The target is a nitroreductase domain-containing protein: MSIAEATSPRTADTSTPLMPTLAERWSPRAFDGDAVIDETKLTAALEAARWSPSANNSQPWRFIVARRGSAAFEAIAAQLVGFNQLWAGAASVLVAAVAETADAEGKEHPWATYDVGQAVAHLIVQAHYDGLHTHQMGGFDAAGLSAAFDLEKRFLPVSVTAIGTLGDAGTLPEALRERELAPRTRNTLDSLLLANG

The starting nanobody, numbered sequentially along its chain: QVQLQESGGGLVQAGSSLRLACAATGSTSSIREIGWYRQAPGKQRGMVAIILSDGTIFYADSVKGRFTISRDNAKNTVYLQMNSLKPEDTATYYCHALLPERVNGYPVSASYWGQGTQVTVSS

Here is the predicted structure of the unmutated complex.
């Protein structure tokens, strides 16, 4: 019995049907630490990010893609903080998403982090469509990550996304296991609408 | 913005105990997570013990049962009680706090580190 079957009932509870990928995507912390990334699926996820919209087509996203076992993976993992250090090492891949806040000539990209957030969202949707799972994290030392990869000051690390195959929640510490298995909830749609004209 | 000041490190023999303290000042009510990391020479900095704002505590497997993290909210101080110390526990111990901030207008989770306190455990 695989963990994938145990997480199948995590379909979003919605008032109207969604496309299956959007209804089913969630952010697990338990990954199969032995699973090797399917390179075709990883490429598809990155292509989904690449084709995201951006302000003036500025494409202000940059990615550091690190496979478990590589020096880059260890460098990103070392910058994770808090409880992210307890689980993220089991992912097949860590992707650091970096915003180009200004181009090489110094022209500012004021929408850069917004655009990067969209690109990562597209990456996540495509990864799940292909049977992968992802978890996007803000719990990392951004200054440390910039130093580890010698990033120019115009680059701002935005997030780290774990990508891999769903694993057994039993491998997580108890407090994280409870969170892994907890029902998914959302505020009501009405509460999110500041106007509905 | 927070400032973190560690104290309590030292040189001790294996089997001994030490108690580290981390005093936090500044925007301490915004802290979402606070705890201890350690770095031995040639190794990367790794989590030892943390407390989340909801009181949930996590330990690294290597210290479970020997180390205890606690918090005194009145003093804004986090303690690490280290019992049954081993030579493998030798490291610089850092206090770390995570809290929301803005960098150039962009919201981020900001990391703050103390200066570190050395713990050396001789056999």
């Amino acid at each position: 019995m695989s963990i994938a079957e145990a997480t199948s009932p995590r379909t979003a509870d919605t008032s109207t049907p969604l496309m299956p990928t959007l209804a089913e995507r969630w952010s697990p912390r338990a990954f199969d630490g032995d699973a090797v990334i399917d390179e075709t699926k990883l490429t598809a996820a990155l292509e989904a990010a690449r084709w995201s919209p951006s302000a003036n087509n500025s494409q202000p996203w940059r990615f550091i893609v690190a496979r478990r076992g590589s020096a880059a993976f260890e460098a990103i993992a070392a910058q994770l903080v808090g409880f992210n250090q307890l689980w993220a090492g089991a992912a097949s891949v860590l992707v650091a998403a970096v915003a180009e806040t200004a181009d090489a000539e110094g022209k500012e990209h004021p929408w850069a982090t917004y655009d990067v957030g969209q690109a990562v969202a597209h990456l996540i949707v495509q990864a799940h469509y292909d049977g992968l799972h992802t978890h996007q994290m803000g719990g990392f030392d951004a200054a440390g990550l910039s130093a580890a990869f010698d990033l120019e000051k115009r680059f701002l690390p935005v997030s780290v996304t774990a990508i891999g195959t769903l694993g057994d929640a039993g491998t997580l510490p108890e407090a994280l296991r409870e969170r892994e298995l907890a029902p998914r909830t959302r505020n009501t749609l009405d509460s999110l609408l500041l106007a509905n004209g | 913005q927070v400032q973190l000041q560690e104290s309590g490190g030292g040189l001790v023999q294996a089997g001994s105990s030490l108690r580290l303290a981390c005093a936090a000042t500044g925007s301490t009510s915004s802290i979402r997570e606070i705890g201890w990391y350690r770095q031995a020479p040639g190794k990367q900095r790794g989590m030892v013990a943390i407390i989340l704002s909801d009181g949930t505590i996590f330990y690294a497997d290597s210290v479970k049962g020997r180390f205890t993290i606690s918090r005194d909210n009145a003093k804004n101080t986090v303690y690490l009680q280290m019992n049954s110390l081993k030579p493998e526990d030798t490291a610089t111990y850092y206090c770390h706090a995570l809290l929301p901030e803005r960098v150039n207008g962009y919201p981020v989770s900001a990391s703050y580190w103390g200066q570190g306190t050395q713990v050396t455990v001789s056999s």

All structures and effects on binding described here were computed predictions, not measurements.

## Variant 1: positions 59 and 106

The starting nanobody, the first template, received histidine in place of Tyr59 and phenylalanine in place of Tyr106. Tyr59 in CDR2 had grazed target Leu86, while Tyr106 in CDR3 lay against target Thr101, Thr113 and Leu156.

Computed binding held steady, and the template was kept. Phe106 traded Thr101 for target Val158, His59 made no lasting contact, and some framework contacts slipped. The hydroxyl at 106 seemed dispensable.

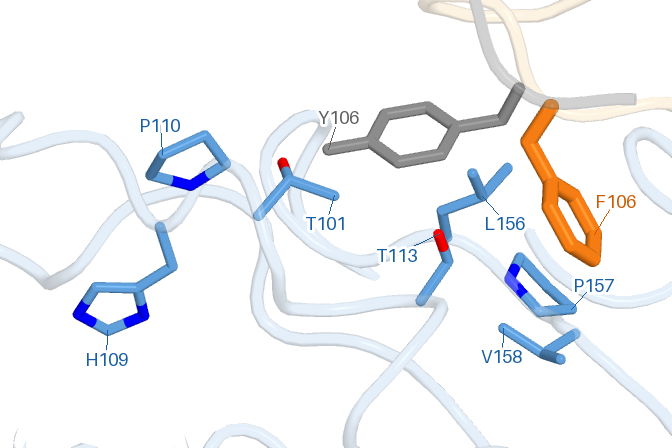
Phenylalanine (orange) in place of binder Tyr106 (gray), with target residues in blue, including Thr101, Thr113, Leu156 and Val158. Only one of the repeated predictions is pictured each time, with dashes for its possible hydrogen bonds; the text counts only contacts that most of the models share.

## Variant 2: positions 32 and 98

Isoleucine went in place of Arg32, a CDR1 residue with no stable contact, and phenylalanine in place of Leu98, which touched target Val81 from CDR3.

Predicted affinity was essentially unchanged, so neither change was retained. Phe98 reached target Gly139 as well as Val81, while Ile32 remained unengaged. There was apparently room for a ring between these target loops.

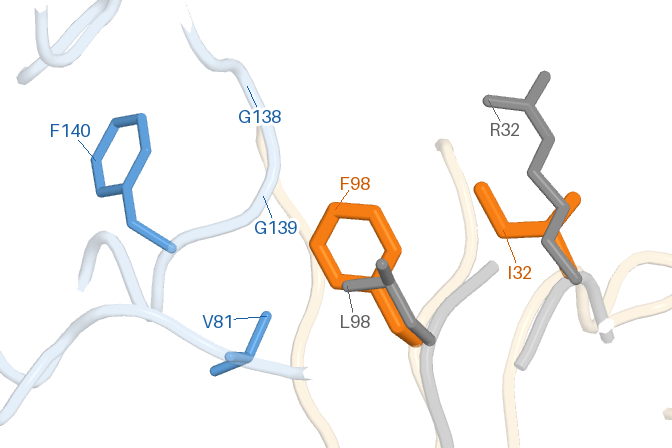
Phenylalanine in place of Leu98 and isoleucine in place of Arg32, with target Val81 and Gly139.

## Variant 3: positions 33 and 106

This variant carried glutamine in place of Glu33 and methionine in place of Tyr106. Glu33 in CDR1 had hydrogen-bonded to the backbone of target Gly82, and Tyr106 had covered target Thr101, Thr113 and Leu156.

It was predicted to bind more weakly and was dropped. The binder could not be placed reliably, so no contacts explained the loss.

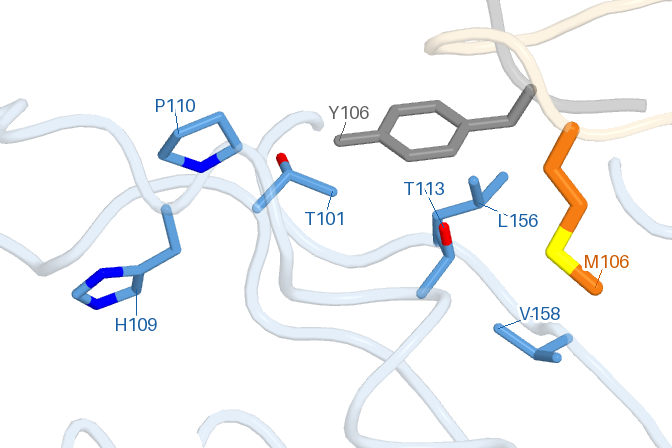
Methionine in place of Tyr106, with target Thr101, Thr113 and Leu156.

## Variant 4: positions 104 and 106

CDR3 took glycine in place of Asn104, which had no regular partner, and histidine in place of Tyr106, the ring against target Thr101, Thr113 and Leu156.

Computed binding went up, and this became the template. His106 kept those neighbors and added target Pro110, while Gly104 stayed free. A compact polar ring may suit a patch mixing threonines with nonpolar groups, though glycine could also have helped the loop turn.

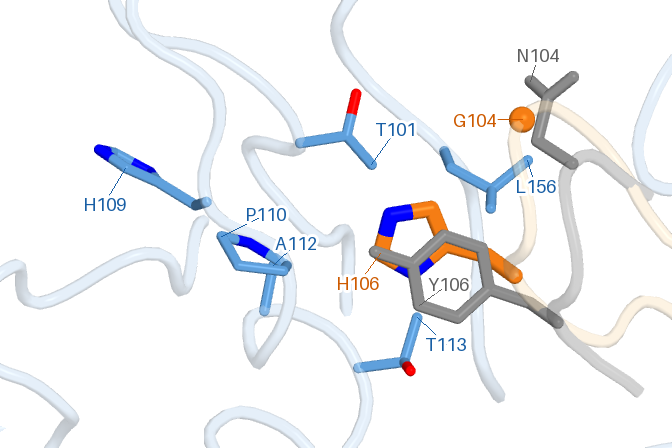
Histidine in place of Tyr106 and glycine in place of Asn104, with target Thr101, Pro110, Thr113 and Leu156.

## Variant 5: positions 58 and 106

The changes were tyrosine in place of Phe58 and glutamine in place of His106. Phe58 in CDR2 had rested on target Phe83, Ala175 and Leu176, and His106 on target Thr101, Pro110, Thr113 and Leu156.

Predicted affinity fell, and the template stood. Tyr58 lost Leu176. Gln106 hydrogen-bonded to Thr113 and the Pro110 backbone but left Thr101. Those bonds perhaps could not replace a flat ring's fit, since buried polar groups must also give up water.

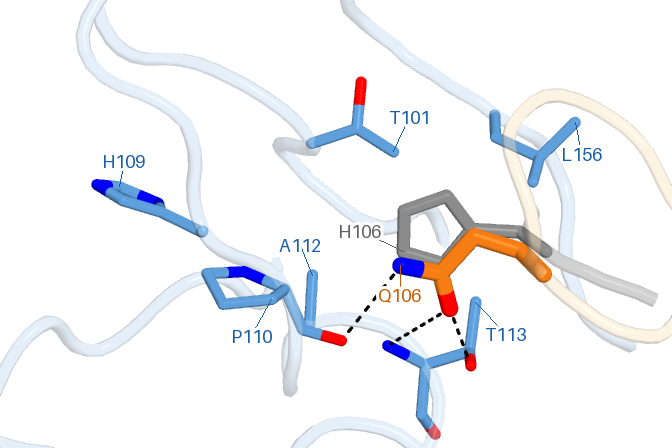
Glutamine in place of His106, with target Thr101, Pro110, Thr113 and Leu156.

## Variant 6: positions 58 and 98

Isoleucine was put in place of both Phe58, which met target Phe83, Ala175 and Leu176, and Leu98, which met target Val81.

The pair was predicted to weaken binding and was discarded. Ile98 still touched Val81, but Ile58 retained only Phe83. Isoleucine branches close to the backbone, a shape that may cover this nonpolar surface poorly.

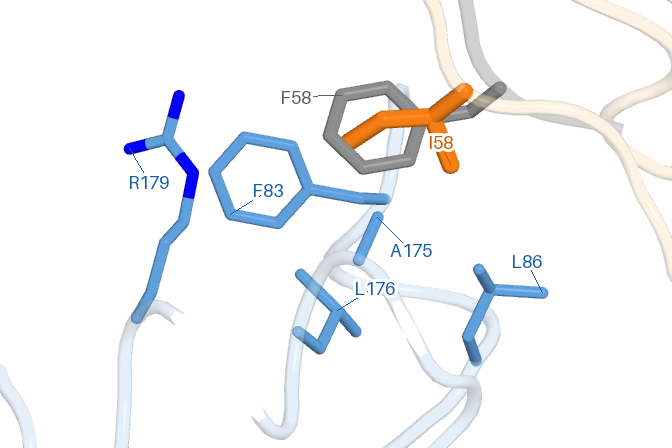
Isoleucine in place of Phe58, with target Phe83, Leu86, Ala175 and Leu176.

## Variant 7: positions 53, 106 and 108

Here phenylalanine stood in place of Ser53, tyrosine in place of His106, and methionine in place of Val108. Ser53 in CDR2 had been unengaged, His106 had occupied the patch around target Thr113, and Val108 in CDR3 had touched target Leu156.

Computed binding went down, leaving the template as it was. Phe53 found no partner, Tyr106 kept only Thr113, and Met108 shifted to target Val158. A new salt bridge from binder Asp54 to target Arg179 apparently did not offset CDR3's looser fit.

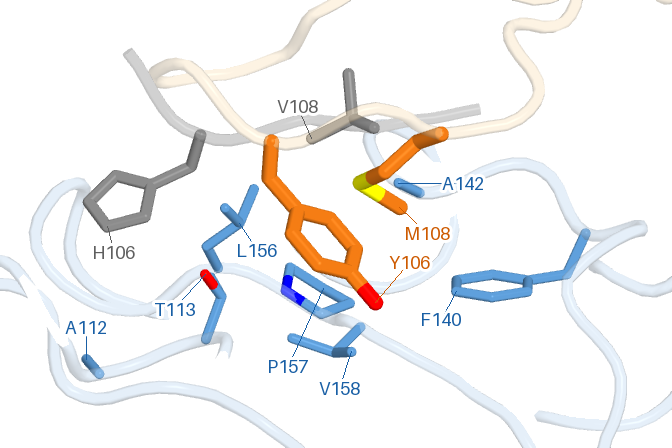
Tyrosine in place of His106 and methionine in place of Val108, with target Thr113, Leu156 and Val158.

## Variant 8: positions 58 and 106

Valine in place of Phe58 was combined with methionine in place of His106. The old rings had covered the patches around target Phe83 and Thr113, respectively.

This variant was predicted to bind worse and was set aside. Val58 touched only Phe83 and Met106 only Thr113, while binder Val108 lost target Leu156. Thinner coverage of both patches was the likely cost.

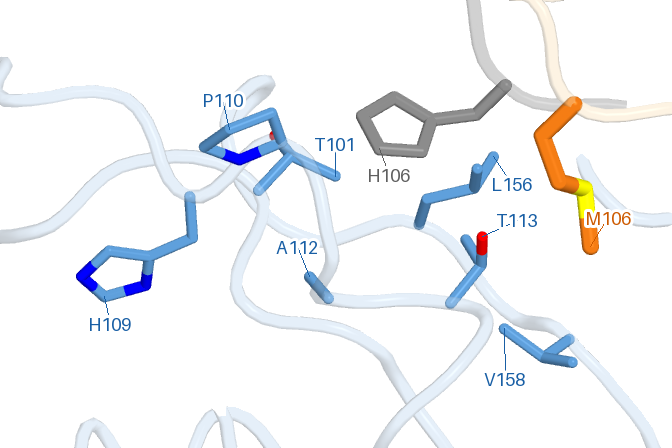
Methionine in place of His106, with target Thr101, Pro110, Thr113 and Leu156.

## Variant 9: positions 56, 98 and 108

The template received arginine in place of Thr56, phenylalanine in place of Leu98, and tyrosine in place of Val108. Thr56 in CDR2 had brushed target Arg179, Leu98 had touched target Val81, and Val108 target Leu156.

Predicted affinity rose, and all three changes entered the template. Phe98 again added target Gly139. Tyr108 spanned target Ala142 and Leu156 and hydrogen-bonded to the Ala143 backbone, while binder His106 gained a hydrogen bond to target Thr113. The fuller CDR3 fit may have outweighed Arg56 sitting near the likewise positive Arg179. Phe98 had brought no evident gain in variant 2, so it could not simply be credited.

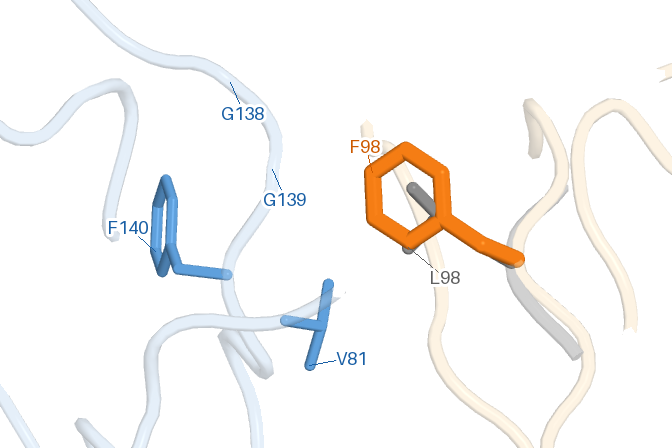
Phenylalanine in place of Leu98, with target Val81 and Gly139.

## Variant 10: positions 58 and 108

Serine went in place of Phe58, now against target Phe83 and Ala175, and glutamine in place of Tyr108, which engaged target Ala142, Ala143 and Leu156.

Computed binding went down, and neither change was kept. Ser58 touched Phe83 alone. Gln108 retained Ala142 and Leu156 and hydrogen-bonded to the backbone of target Pro157, but binder His106 lost its hydrogen bond. Smaller polar side chains probably buried less nonpolar surface.

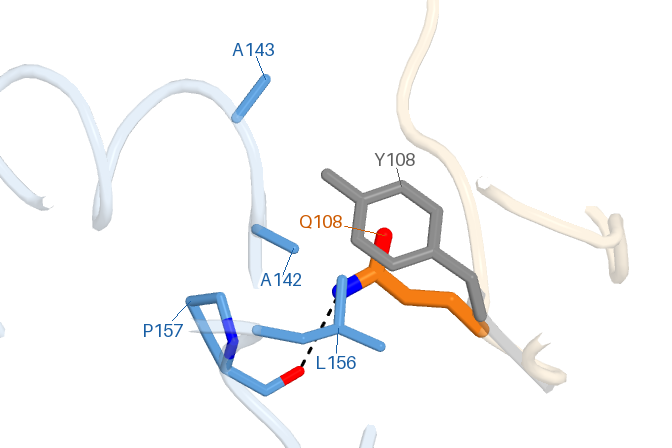
Glutamine in place of Tyr108, with target Ala142, Ala143, Leu156 and Pro157.

## Variant 11: positions 58 and 109

This variant had leucine in place of Phe58 and methionine in place of Ser109. Phe58 had lain on target Phe83 and Ala175, while Ser109 in CDR3 skimmed target Gly138, Phe140 and Ala142.

It was predicted to bind more tightly and became the template. Leu58 joined Phe83 with target Leu86, Met109 remained peripheral, and binder Tyr108 lost target Ala142 and Ala143. Leucine, branching farther out than isoleucine or valine, may fit this helical patch better, although its effect was not separated from methionine's.

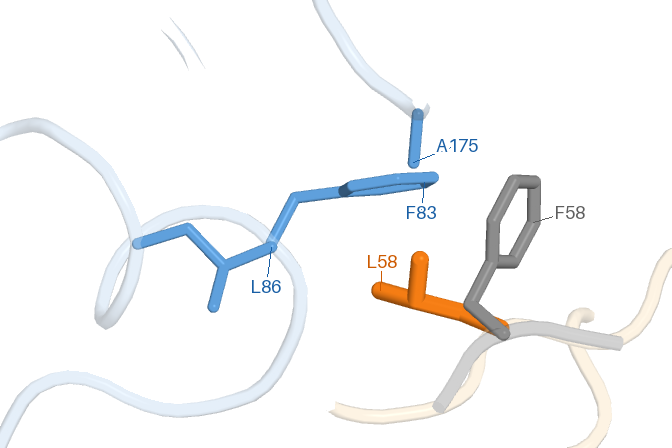
Leucine in place of Phe58, with target Phe83, Leu86 and Ala175.

## Variant 12: positions 58 and 98

Arginine was tried in place of Leu58, which contacted target Phe83 and Leu86, with tyrosine in place of Phe98, which contacted target Val81 and Gly139.

Predicted affinity fell sharply, and the template remained. No dependable arrangement of the complex emerged. A charge and a hydroxyl may have been costly on these nonpolar surfaces, but there were no contacts to confirm it.

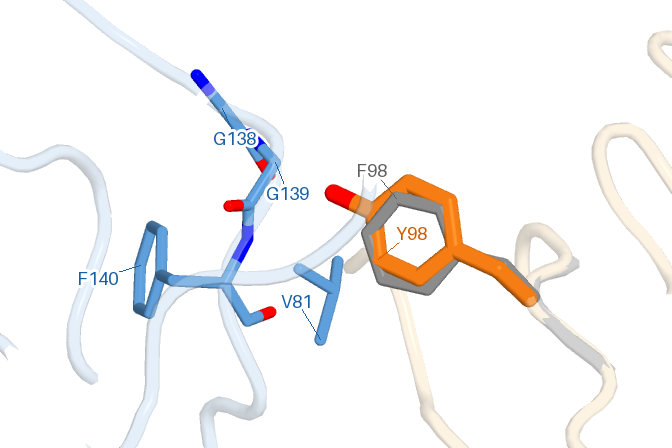
Tyrosine in place of Phe98, overlaid on the template's pose, with target Val81 and Gly139.

## Variant 13: positions 108 and 111

CDR3 received phenylalanine in place of Tyr108, which leaned on target Leu156, and threonine in place of Ser111, which sat against target Asp141.

These small changes were predicted to weaken binding greatly and were rejected. Thr111 added a hydrogen bond to Asp141, yet Phe108 only grazed target Ala142 and Leu156, and binder Val103 lost Leu156. CDR3 may have lifted away, though the contacts hardly explained so large a drop.

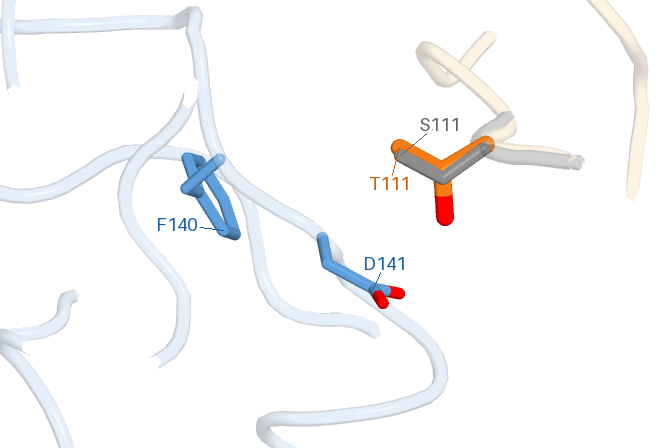
Threonine in place of Ser111, with target Phe140 and Asp141.

## Variant 14: positions 56, 58 and 106

Threonine went in place of Arg56, and phenylalanine in place of both Leu58 and His106. Arg56 had been near target Arg179, Leu58 against target Phe83 and Leu86, and His106 against target Thr101, Pro110, Thr113 and Leu156.

Computed binding went down steeply, so the template was retained. Thr56 removed the charge repulsion, and Phe58 added target Ala175 and Leu176. However, Phe106 made no lasting contact, and binder Val103 left Leu156. CDR3's disengagement probably dominated. Phenylalanine at 106 had been tolerated in variant 1, so its effect seemed to depend on the surrounding sequence.

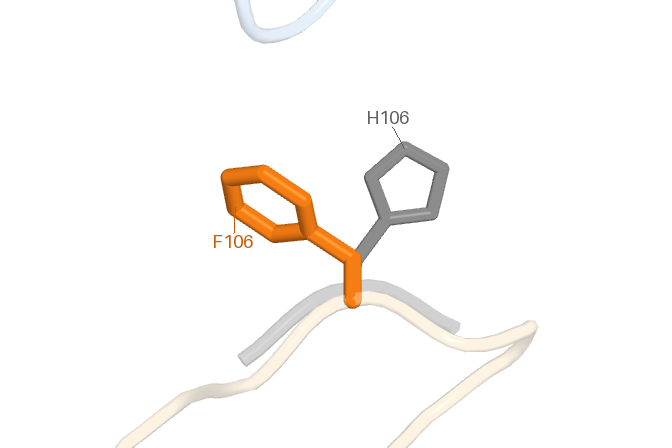
Phenylalanine in place of His106, with the template overlaid on the new pose and no target residue near enough to draw.

## Variant 15: positions 58 and 111

The changes were valine in place of Leu58, beside target Phe83 and Leu86, and glutamate in place of Ser111, beside target Asp141.

The variant was predicted to bind far more weakly and was dropped. Its position on the target was uncertain. Repulsion between Glu111 and Asp141 was plausible, as was valine's shorter reach.

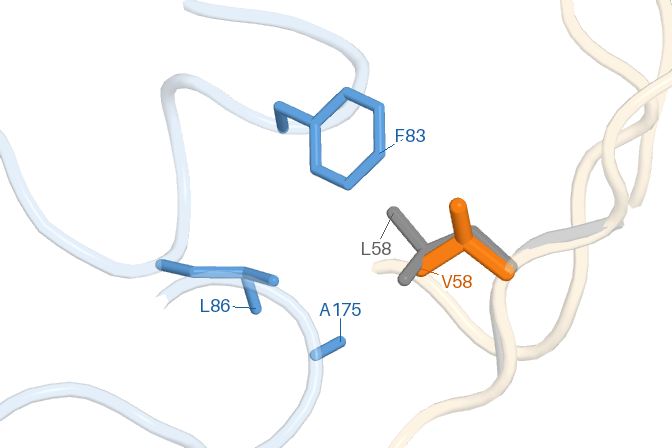
Valine in place of Leu58, overlaid on the template's pose, with target Phe83, Leu86 and Ala175.

## Variant 16: positions 106 and 111

Serine went in place of His106, which filled the patch around target Thr113, and tyrosine in place of Ser111, next to target Asp141.

Predicted affinity fell substantially, and the template stayed. Again the complex could not be modelled with confidence. Serine may have left a gap while tyrosine crowded the Asp141 loop.

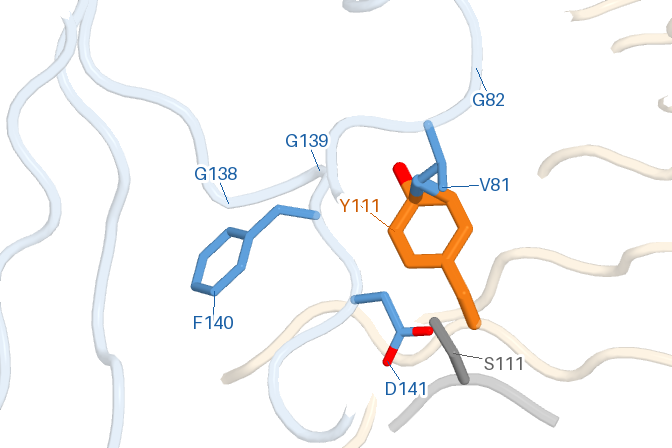
Tyrosine in place of Ser111, with target Phe140 and Asp141.

## The resulting design

Variant 11 was best overall and was predicted to bind far better than the start, with moderate confidence in its interface. It carried Arg56, Leu58, Phe98, Gly104, His106, Tyr108 and Met109.

Its sequence: QVQLQESGGGLVQAGSSLRLACAATGSTSSIREIGWYRQAPGKQRGMVAIILSDGRILYADSVKGRFTISRDNAKNTVYLQMNSLKPEDTATYYCHAFLPERVGGHPYMASYWGQGTQVTVSS

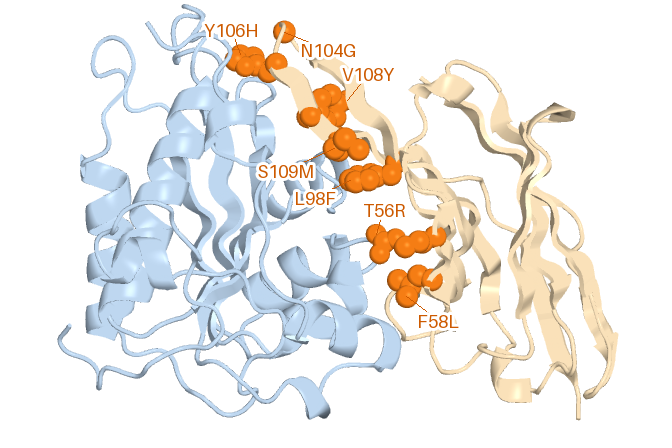
The final complex, with the target pale blue, the binder pale orange and side chains differing from the start as orange spheres.

## What the predictions favored

The predictions favored a binder gripping the target's Val81 to Leu86 stretch while CDR3 reached Thr113 and Leu156. Unchanged framework residues supplied much of the hold: Tyr37, Arg45 and Met47 made hydrogen bonds to target Gly82 or Gln85, and Trp113 to target Asp141. In CDR2, Ile50 and Leu52 covered target Gly82 and Phe83.

Among the varied binder positions, the favored side chains were leucine at 58 against target Phe83 and Leu86, a nonpolar residue at 98 against target Val81, histidine at 106 by target Thr113, tyrosine at 108 on target Leu156, and a small serine at 111 beside target Asp141. Every variant combined changes, so these preferences remained inferences, especially for Arg56, Gly104 and Met109, which made no clearly favorable contact.

The predictions argued against polar side chains or those branched near the backbone at 58, against removing the ring at 106, and against bulk or negative charge at 111. Extra hydrogen bonds or a salt bridge did not rescue computed binding when CDR3's fit loosened.